Designing a minibinder against an archaeal CBS domain protein

The target is a CBS domain-containing protein from Archaea, and the sequence used here may represent just one domain of it.

Target sequence: MATRPFLRKSSKAKAVGKKVREVLCGNVMQHPHSLLWTDSMATVLDVLTKHDWDHVFIVDQDGAPMGRIHAVDLLKLVAKKTVNRDVAWMHSIPAQQALTHPPMTVRATTPLLKAGALMLTHDLNQIGVVDEEGALIGVVGHNTVARVLPRFLL

Starting binder, 73 residues: SETLREIRRLAEDAVARIYEAKNEDEFSSVIKEGMAKVSEYRKNLTPKEIFAFFAIFVNALGGGTDFDFDFDD

This is the structural model for those sequences.
């Protein structure tokens, strides 16, 4: 049996498909987990391990993302710098000095599915959302997709 | 991965059944069944696999540009 175009016969399915594509990151984003550039590396480690995230955004005094710190790179640094199980150095190192990746962000007007595709391409669990001034205002992740998209399909 | 191939198969089966749907109730039932099957796998799904299912489903529904990506890693 030859496959036929799925949606030429169903205006409801096509309308749902259009509606889902029009879901914007700004409509569904959650409050971002970020830290200031002046927060200590000890705080960074605590946040990453507490929330089981693969990275955290570091923002400046205006809230603009400066980059992100990836958990794997942080753990490698801890393994290299820790002497006699002493991690005191982490309290004196600000987060900005350990930035490992440039910020990956989208705008609030970016379709959620496009943000999902970007996360897939860059192997990220989440991506930051910025406003017109470049300030970090939200976050979306694959869990956001899984949680909210059924709402628009059903 | 084998889980990703199963997710693709589930989504493609749902697409075939949607194509055969005669009314809104059958359409909704197919969607609900697809979501239920993905939910059975949810504890073991990676973020990549969750997105893959929804992308395949959304492509099948139409109403816009299809996502073009490769799941076979």

The site is mostly helical and draws on three stretches of the target: F6 to R21, L113 to N125, and H142 to L154. It offers leucines, valines and alanines interspersed with polar side chains. The binder meets it chiefly through helix 3, with further contacts from helices 1 and 2 and the C-terminal loop.

All structures and outcomes here are computed rather than measured, with the effect of each mutation inferred from a predicted interface. Each step mutates the baseline, meaning the best binder so far, and only improvements are carried forward.

Step 1. G62->Q adds a polar side chain at the end of binder helix 3, where glycine makes a backbone hydrogen bond to target R21. The prediction is that this strongly disfavors complex formation. No reliable binding mode emerges; glutamine may fit poorly against the nearby target helix or disturb the end of its own.

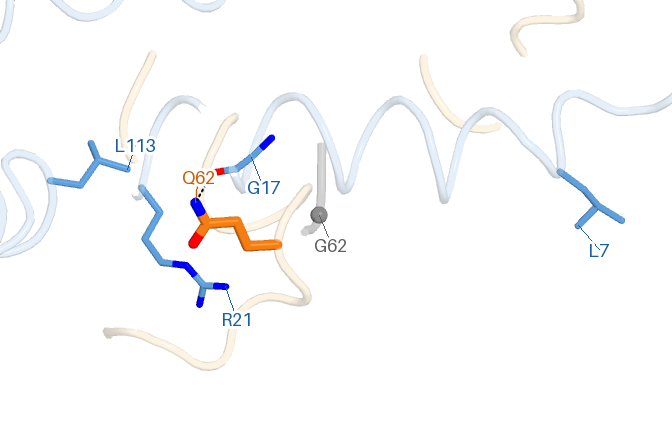
G62->Q near target G17, R21 and L113, with the old side chain gray, the new one orange and target residues blue. In every panel, a dashed line is a polar contact in that particular model; the text follows the consensus of the predictions, so the two can differ.

Step 2. S28->D + F51->V + L61->I changes a serine that grazes target K12, a phenylalanine lying against target G116, A117, L120 and V145, and a leucine against target A13, V16 and G17. The binder ends up with far worse predicted binding and cannot be placed with confidence. Two new beta-branched residues may strain helix 3, but the added charge could also be responsible.

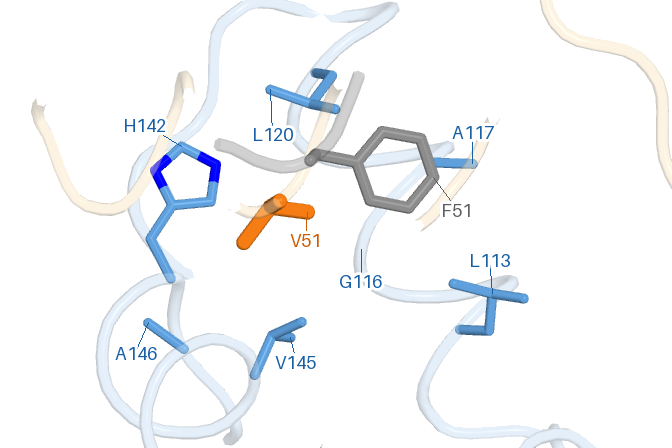
F51->V beside target G116, A117, L120 and V145.

Step 3. Y19->V + F51->Y + L61->T alters the same two helix 3 residues, along with a tyrosine resting on target F6. With these mutations, the modelled binder appears to bind less tightly. Its position is uncertain. Threonine offers less nonpolar surface than leucine, which is one possible cause among the three changes.

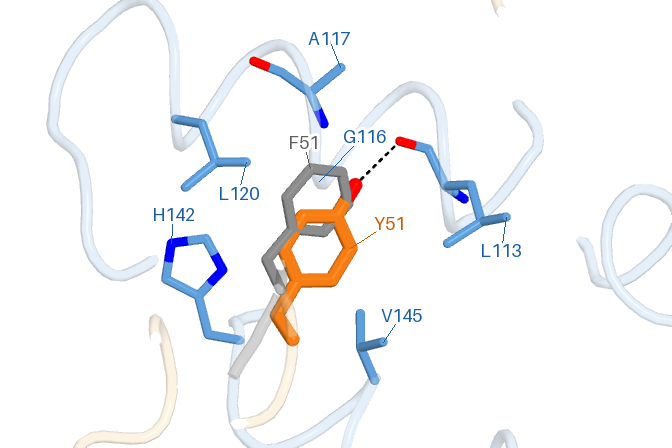
F51->Y among target A117, L120, H142 and V145.

Step 4. I50->Q replaces a helix 3 isoleucine that sits against target A146. As a result, predicted affinity decreases. There is no dependable structure to inspect, but an alanine methyl group offers an amide no hydrogen-bonding partner, so this spot probably prefers a hydrocarbon.

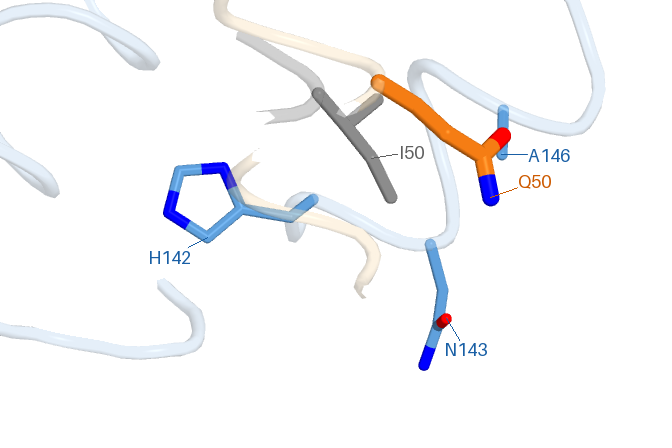
I50->Q near target H142, N143 and A146.

Step 5. F54->E + F67->A + F69->K removes three binder rings: F54 covers target L149, P150 and L153, while F67 and F69 meet target L113 and L120, respectively. For this variant, computed affinity falls far below the baseline. No convincing complex forms in the model, plausibly because two charges and a methyl group are poor substitutes for rings on a leucine-rich surface.

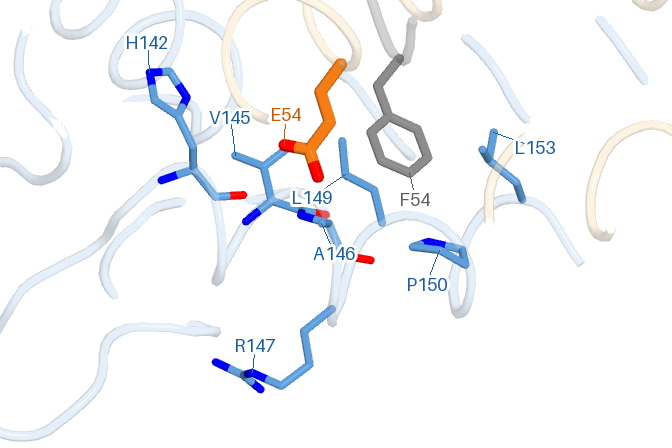
F54->E, superimposed on the baseline pose, near target L149, P150 and L153.

Step 6. N59->R lengthens a helix 3 residue that only brushes target R21. According to the prediction, the variant binds far worse than the baseline. Its contacts cannot be assigned, although repulsion between the new arginine and target R21 is a reasonable guess.

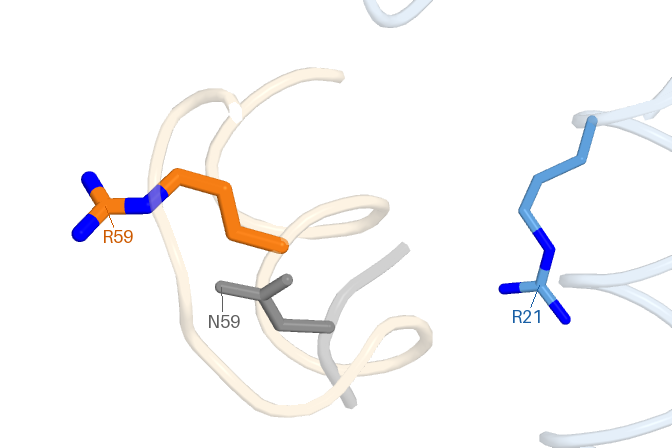
N59->R beside target R21.

Step 7. Y19->Q + F54->W + G63->D changes the tyrosine on target F6, the ring on target L149, P150 and L153, and a loop glycine that skims target K14, K18 and R21. The combination is predicted to disfavor complex formation. The binder finds no well-defined placement, and the loss cannot be assigned to any one mutation.

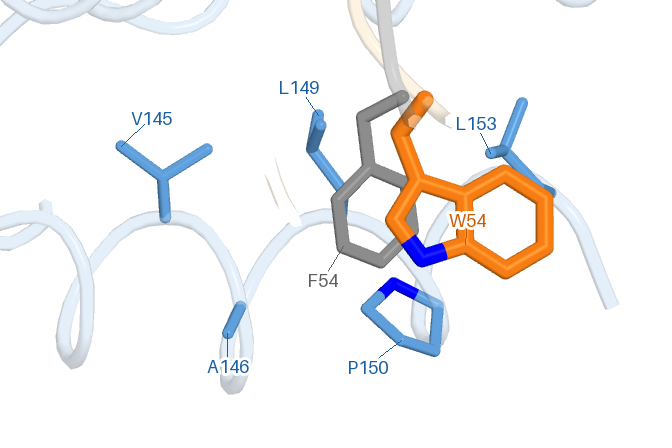
F54->W near target L149, P150 and L153.

Step 8. I50->R + F51->Y + F54->Q alters a continuous face of helix 3, whose contacts include target A146, L120 and L149, respectively. The binder ends up binding far worse in the prediction, with no trustworthy geometry. Burying a charge and two polar groups against this largely nonpolar surface is probably costly.

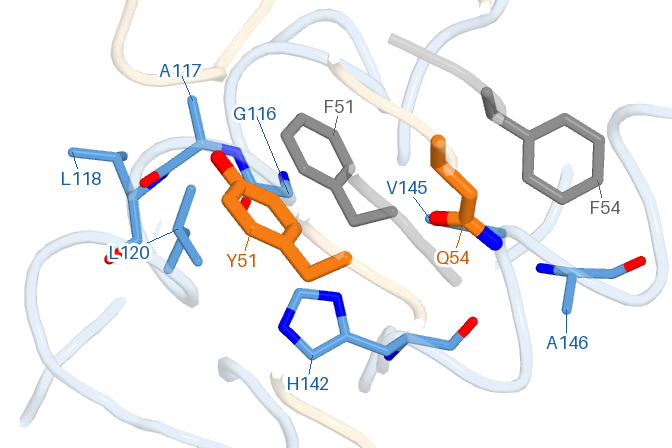
F54->Q + F51->Y, overlaid on the baseline pose, near target L120, H142, V145 and A146.

Step 9. F54->N changes only the ring covering target L149, P150 and L153. With this mutation, the modelled binder appears to bind much less tightly. Although the new contacts are unresolved, the single change shows that position 54 matters. A short amide presumably cannot cover leucine and proline as a broad ring does.

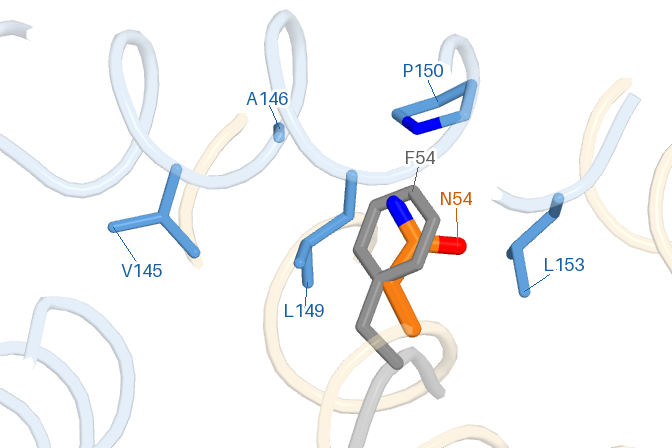
F54->N beside target L149, P150 and L153.

Step 10. V15->Q + I31->A + K48->N changes a valine with no consistent target contact, an isoleucine against target L153 and a lysine against target L120. As a result, expected affinity decreases sharply, and the arrangement of the complex is unclear. Lost interface packing could be the cause, as could a disturbance of the binder's own fold.

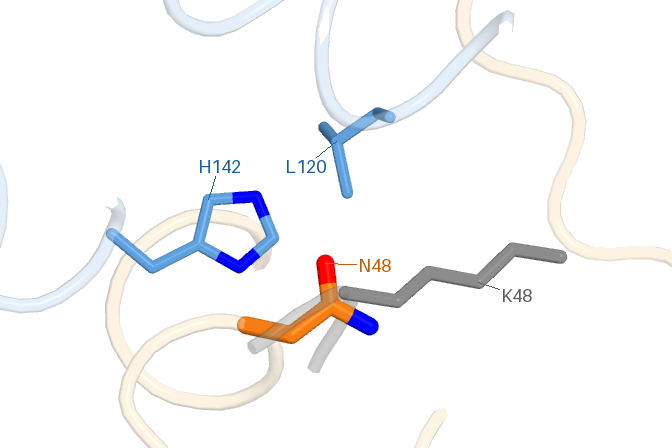
K48->N near target L120 and H142.

Step 11. G62->Y puts an aromatic ring on the residue whose backbone bonds to target R21. For this variant, predicted affinity falls steeply relative to the baseline. No binding mode is secure. Like glutamine, tyrosine is long and polar at its tip, and it may be hard to accommodate here.

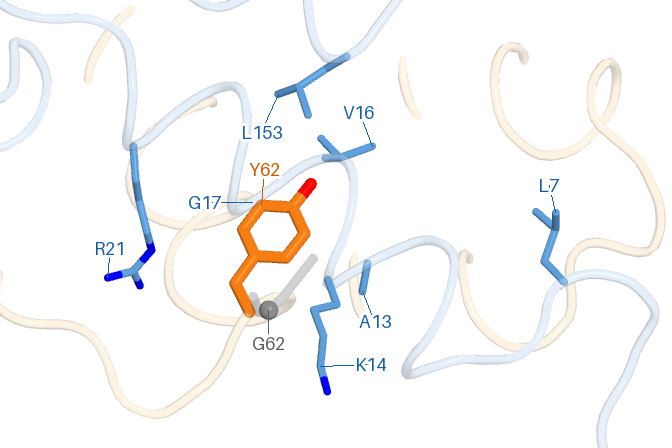
G62->Y among target A13, K14, G17 and R21.

Step 12. F51->S substitutes a small polar residue for the ring against target G116, A117, L120 and V145. According to the prediction, the variant binds far better than the starting design, and it becomes the baseline. Binder S51 hydrogen-bonds to target H142 and nestles against it and V145. Binder A52 now reaches target L120, V58 reaches target L153, and Y19 reaches target A13, while binder M35, K48 and V58 lose their packing with target P150, L120 and R21, respectively. Serine probably both supplies a partner for histidine and lets helix 3 settle differently. Valine and tyrosine, tried only alongside other mutations, do not combine small size with a hydroxyl.

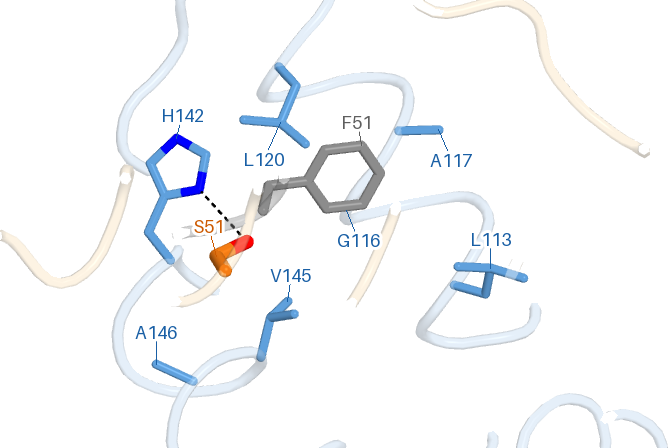
F51->S beside target L120, H142 and V145.

Step 13. N23->H + F57->Y + F71->Y changes a loop asparagine with no persistent target contact and two rings that lie against target L153 and L120, respectively. The set is predicted to strongly disfavor complex formation and is discarded. The model cannot place the binder reliably. Burying the added hydroxyls may be costly, though no mutation is tested alone.

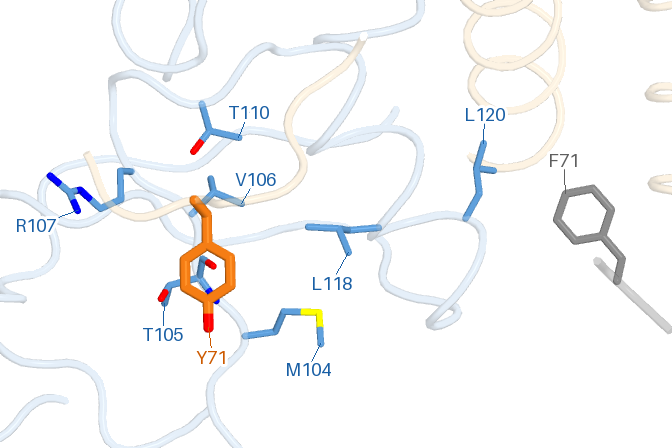
F71->Y, superimposed on the baseline pose, near target T110, L118 and L120.

Step 14. F67->L trims the loop residue that rests on target L113, K114 and A117. The binder ends up with worse predicted binding, so F67 stays. Leucine touches the same residues, while binder K48 regains target L120 and binder Y19 loses target A13. These contacts do not clearly explain the decline; a flat ring may simply cover the patch better.

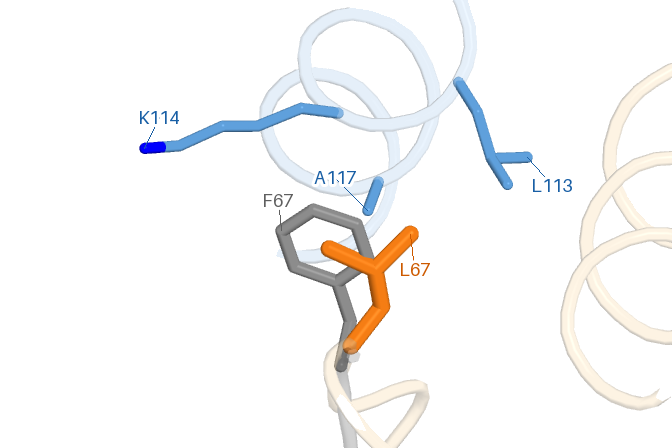
F67->L against target L113, K114 and A117.

Step 15. S28->K + A55->V + G62->I enlarges three small residues. In this baseline, S28 has no lasting target contact, A55 grazes target L113, L120 and L149, and G62 skims the target helix around G17. With these mutations, the modelled binder appears to bind more tightly, and all three join the baseline. Binder K28 lies along target L154 and hydrogen-bonds to its backbone, V55 fits against target L113, G116, A117 and L120, and I62 covers target G17. Among other shifts, binder K32 gains target L154 and binder F67 gains target L118, while binder Y19 and F27 leave target A13. The target's glycines plausibly leave hollows suited to compact hydrocarbons, which would distinguish isoleucine from glutamine and tyrosine at position 62. However, the baseline has changed since those steps, and the gain belongs to the set.

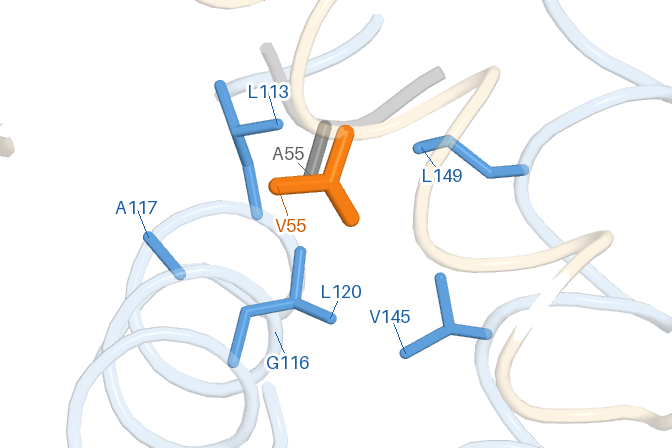
A55->V against target L113, G116, A117 and L120.

Step 16. V55->I adds one carbon to the side chain on target L113, G116, A117 and L120. Predicted affinity roughly holds, and valine is kept. Isoleucine exchanges contact with target L113 for V145 while retaining the others, apparently an even trade.

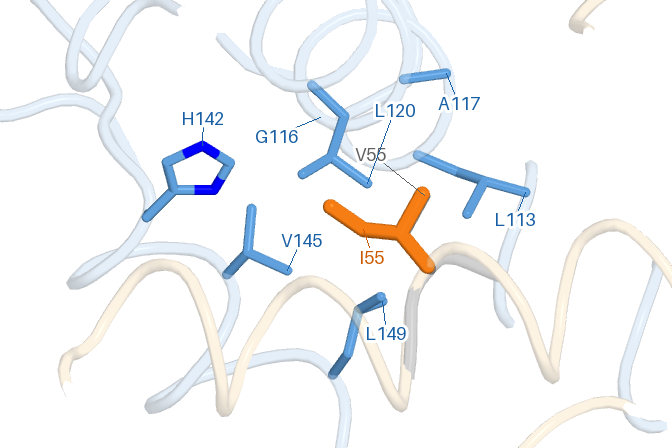
V55->I among target L113, G116, L120 and V145.

Step 17. I18->V + N23->P + F54->Y changes an isoleucine that brushes target K9, the loop asparagine with no regular partner, and the ring on target L149, P150 and L153. For this variant, computed affinity stays about level, leaving the baseline unchanged. Binder Y54 keeps the ring's contacts, while V18 and P23 only graze the target. Binder Y19 gains target S10 and K14, and binder K22 makes a backbone hydrogen bond to target K9, without net benefit. Preserving a ring at position 54 probably helps explain the tolerance.

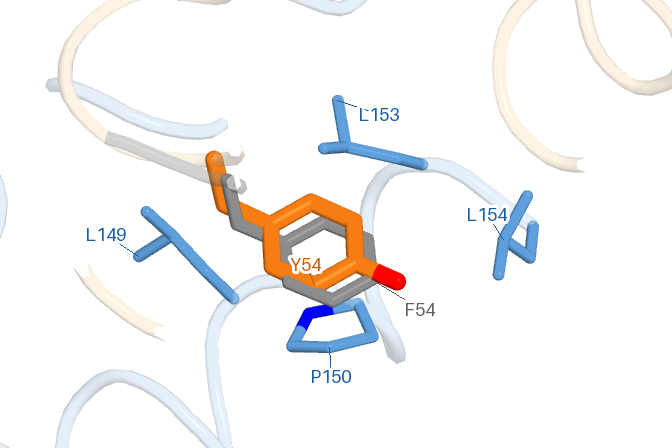
F54->Y against target L149, P150 and L153.

Step 18. Y19->A truncates a helix 1 residue that leans on target K9 and makes a backbone hydrogen bond to it. According to the prediction, the variant binds about as well as the baseline, which is retained. Alanine makes only glancing contact with target F6 and L7, suggesting that the tyrosine's contacts contribute little.

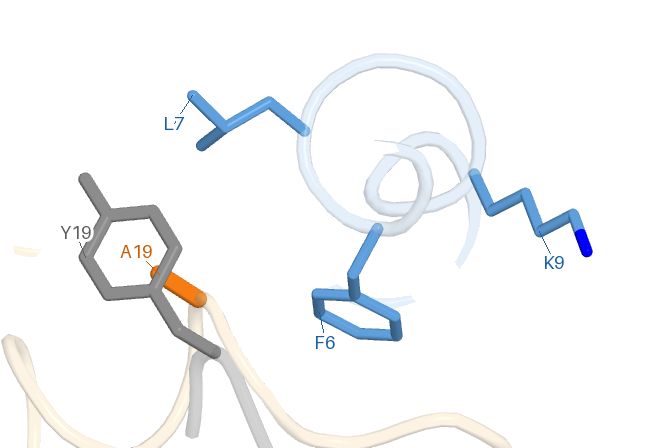
Y19->A near target F6, L7 and K9.

Step 19. F54->W enlarges the ring over target L149, P150 and L153. This is predicted to leave complex formation essentially unaffected, so F54 stays. Tryptophan covers the same patch, although binder V55 loses target L113 and binder F67 loses target K114. The patch seems to accept different aromatics, so the decline in step 7 may reflect the accompanying mutations or the earlier baseline.

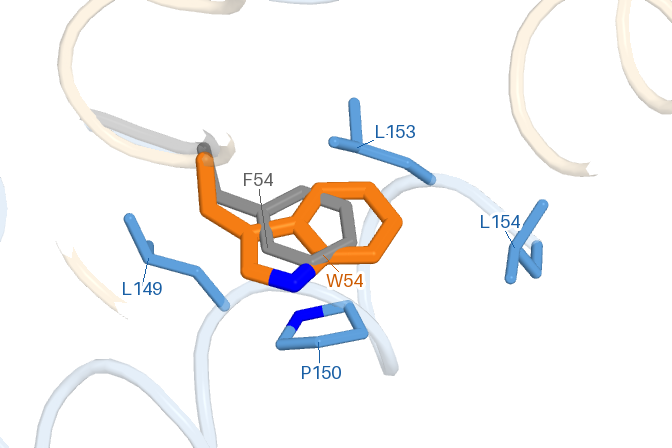
F54->W against target L149, P150 and L153.

The best design overall comes from step 15. It carries S28->K + F51->S + A55->V + G62->I and is predicted to bind far better than the starting binder, with a confidently modelled interface.

Final sequence: SETLREIRRLAEDAVARIYEAKNEDEFKSVIKEGMAKVSEYRKNLTPKEISAFFVIFVNALIGGTDFDFDFDD

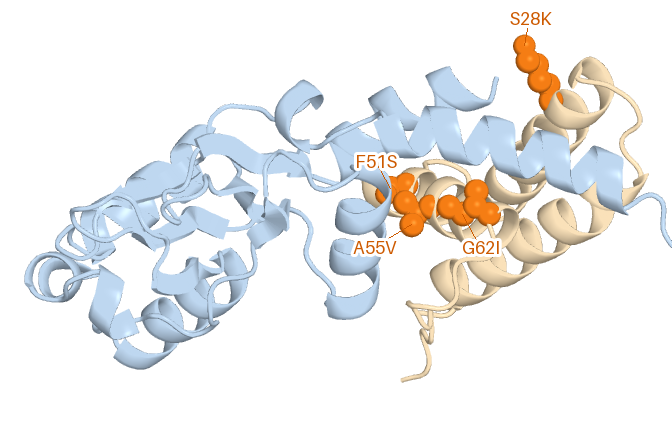
The final complex, with the target pale blue, the binder pale orange and side chains that differ from the start shown as orange spheres.

The predictions favor a binder whose helix 3 presents a mostly nonpolar face with one small polar residue. Serine at position 51, paired with target H142, is the only single mutation to bring a gain. Position 54 calls for an aromatic ring over target L149, P150 and L153, and position 50 for a hydrophobic residue against target A146. Valine or isoleucine suits position 55, opposite target G116 and A117, and binder V58 and L61 extend this nonpolar face.

Around that core, the predictions prefer phenylalanine to leucine at loop position 67. They also favor binder K28 against target L154 and binder I62 against target G17, though the evidence covers these only together with V55. Binder Y19 appears dispensable in the final design. The changes to avoid are non-aromatic polar residues at position 54, glutamine at 50, arginine at 59 beside target R21, and glutamine or tyrosine at 62.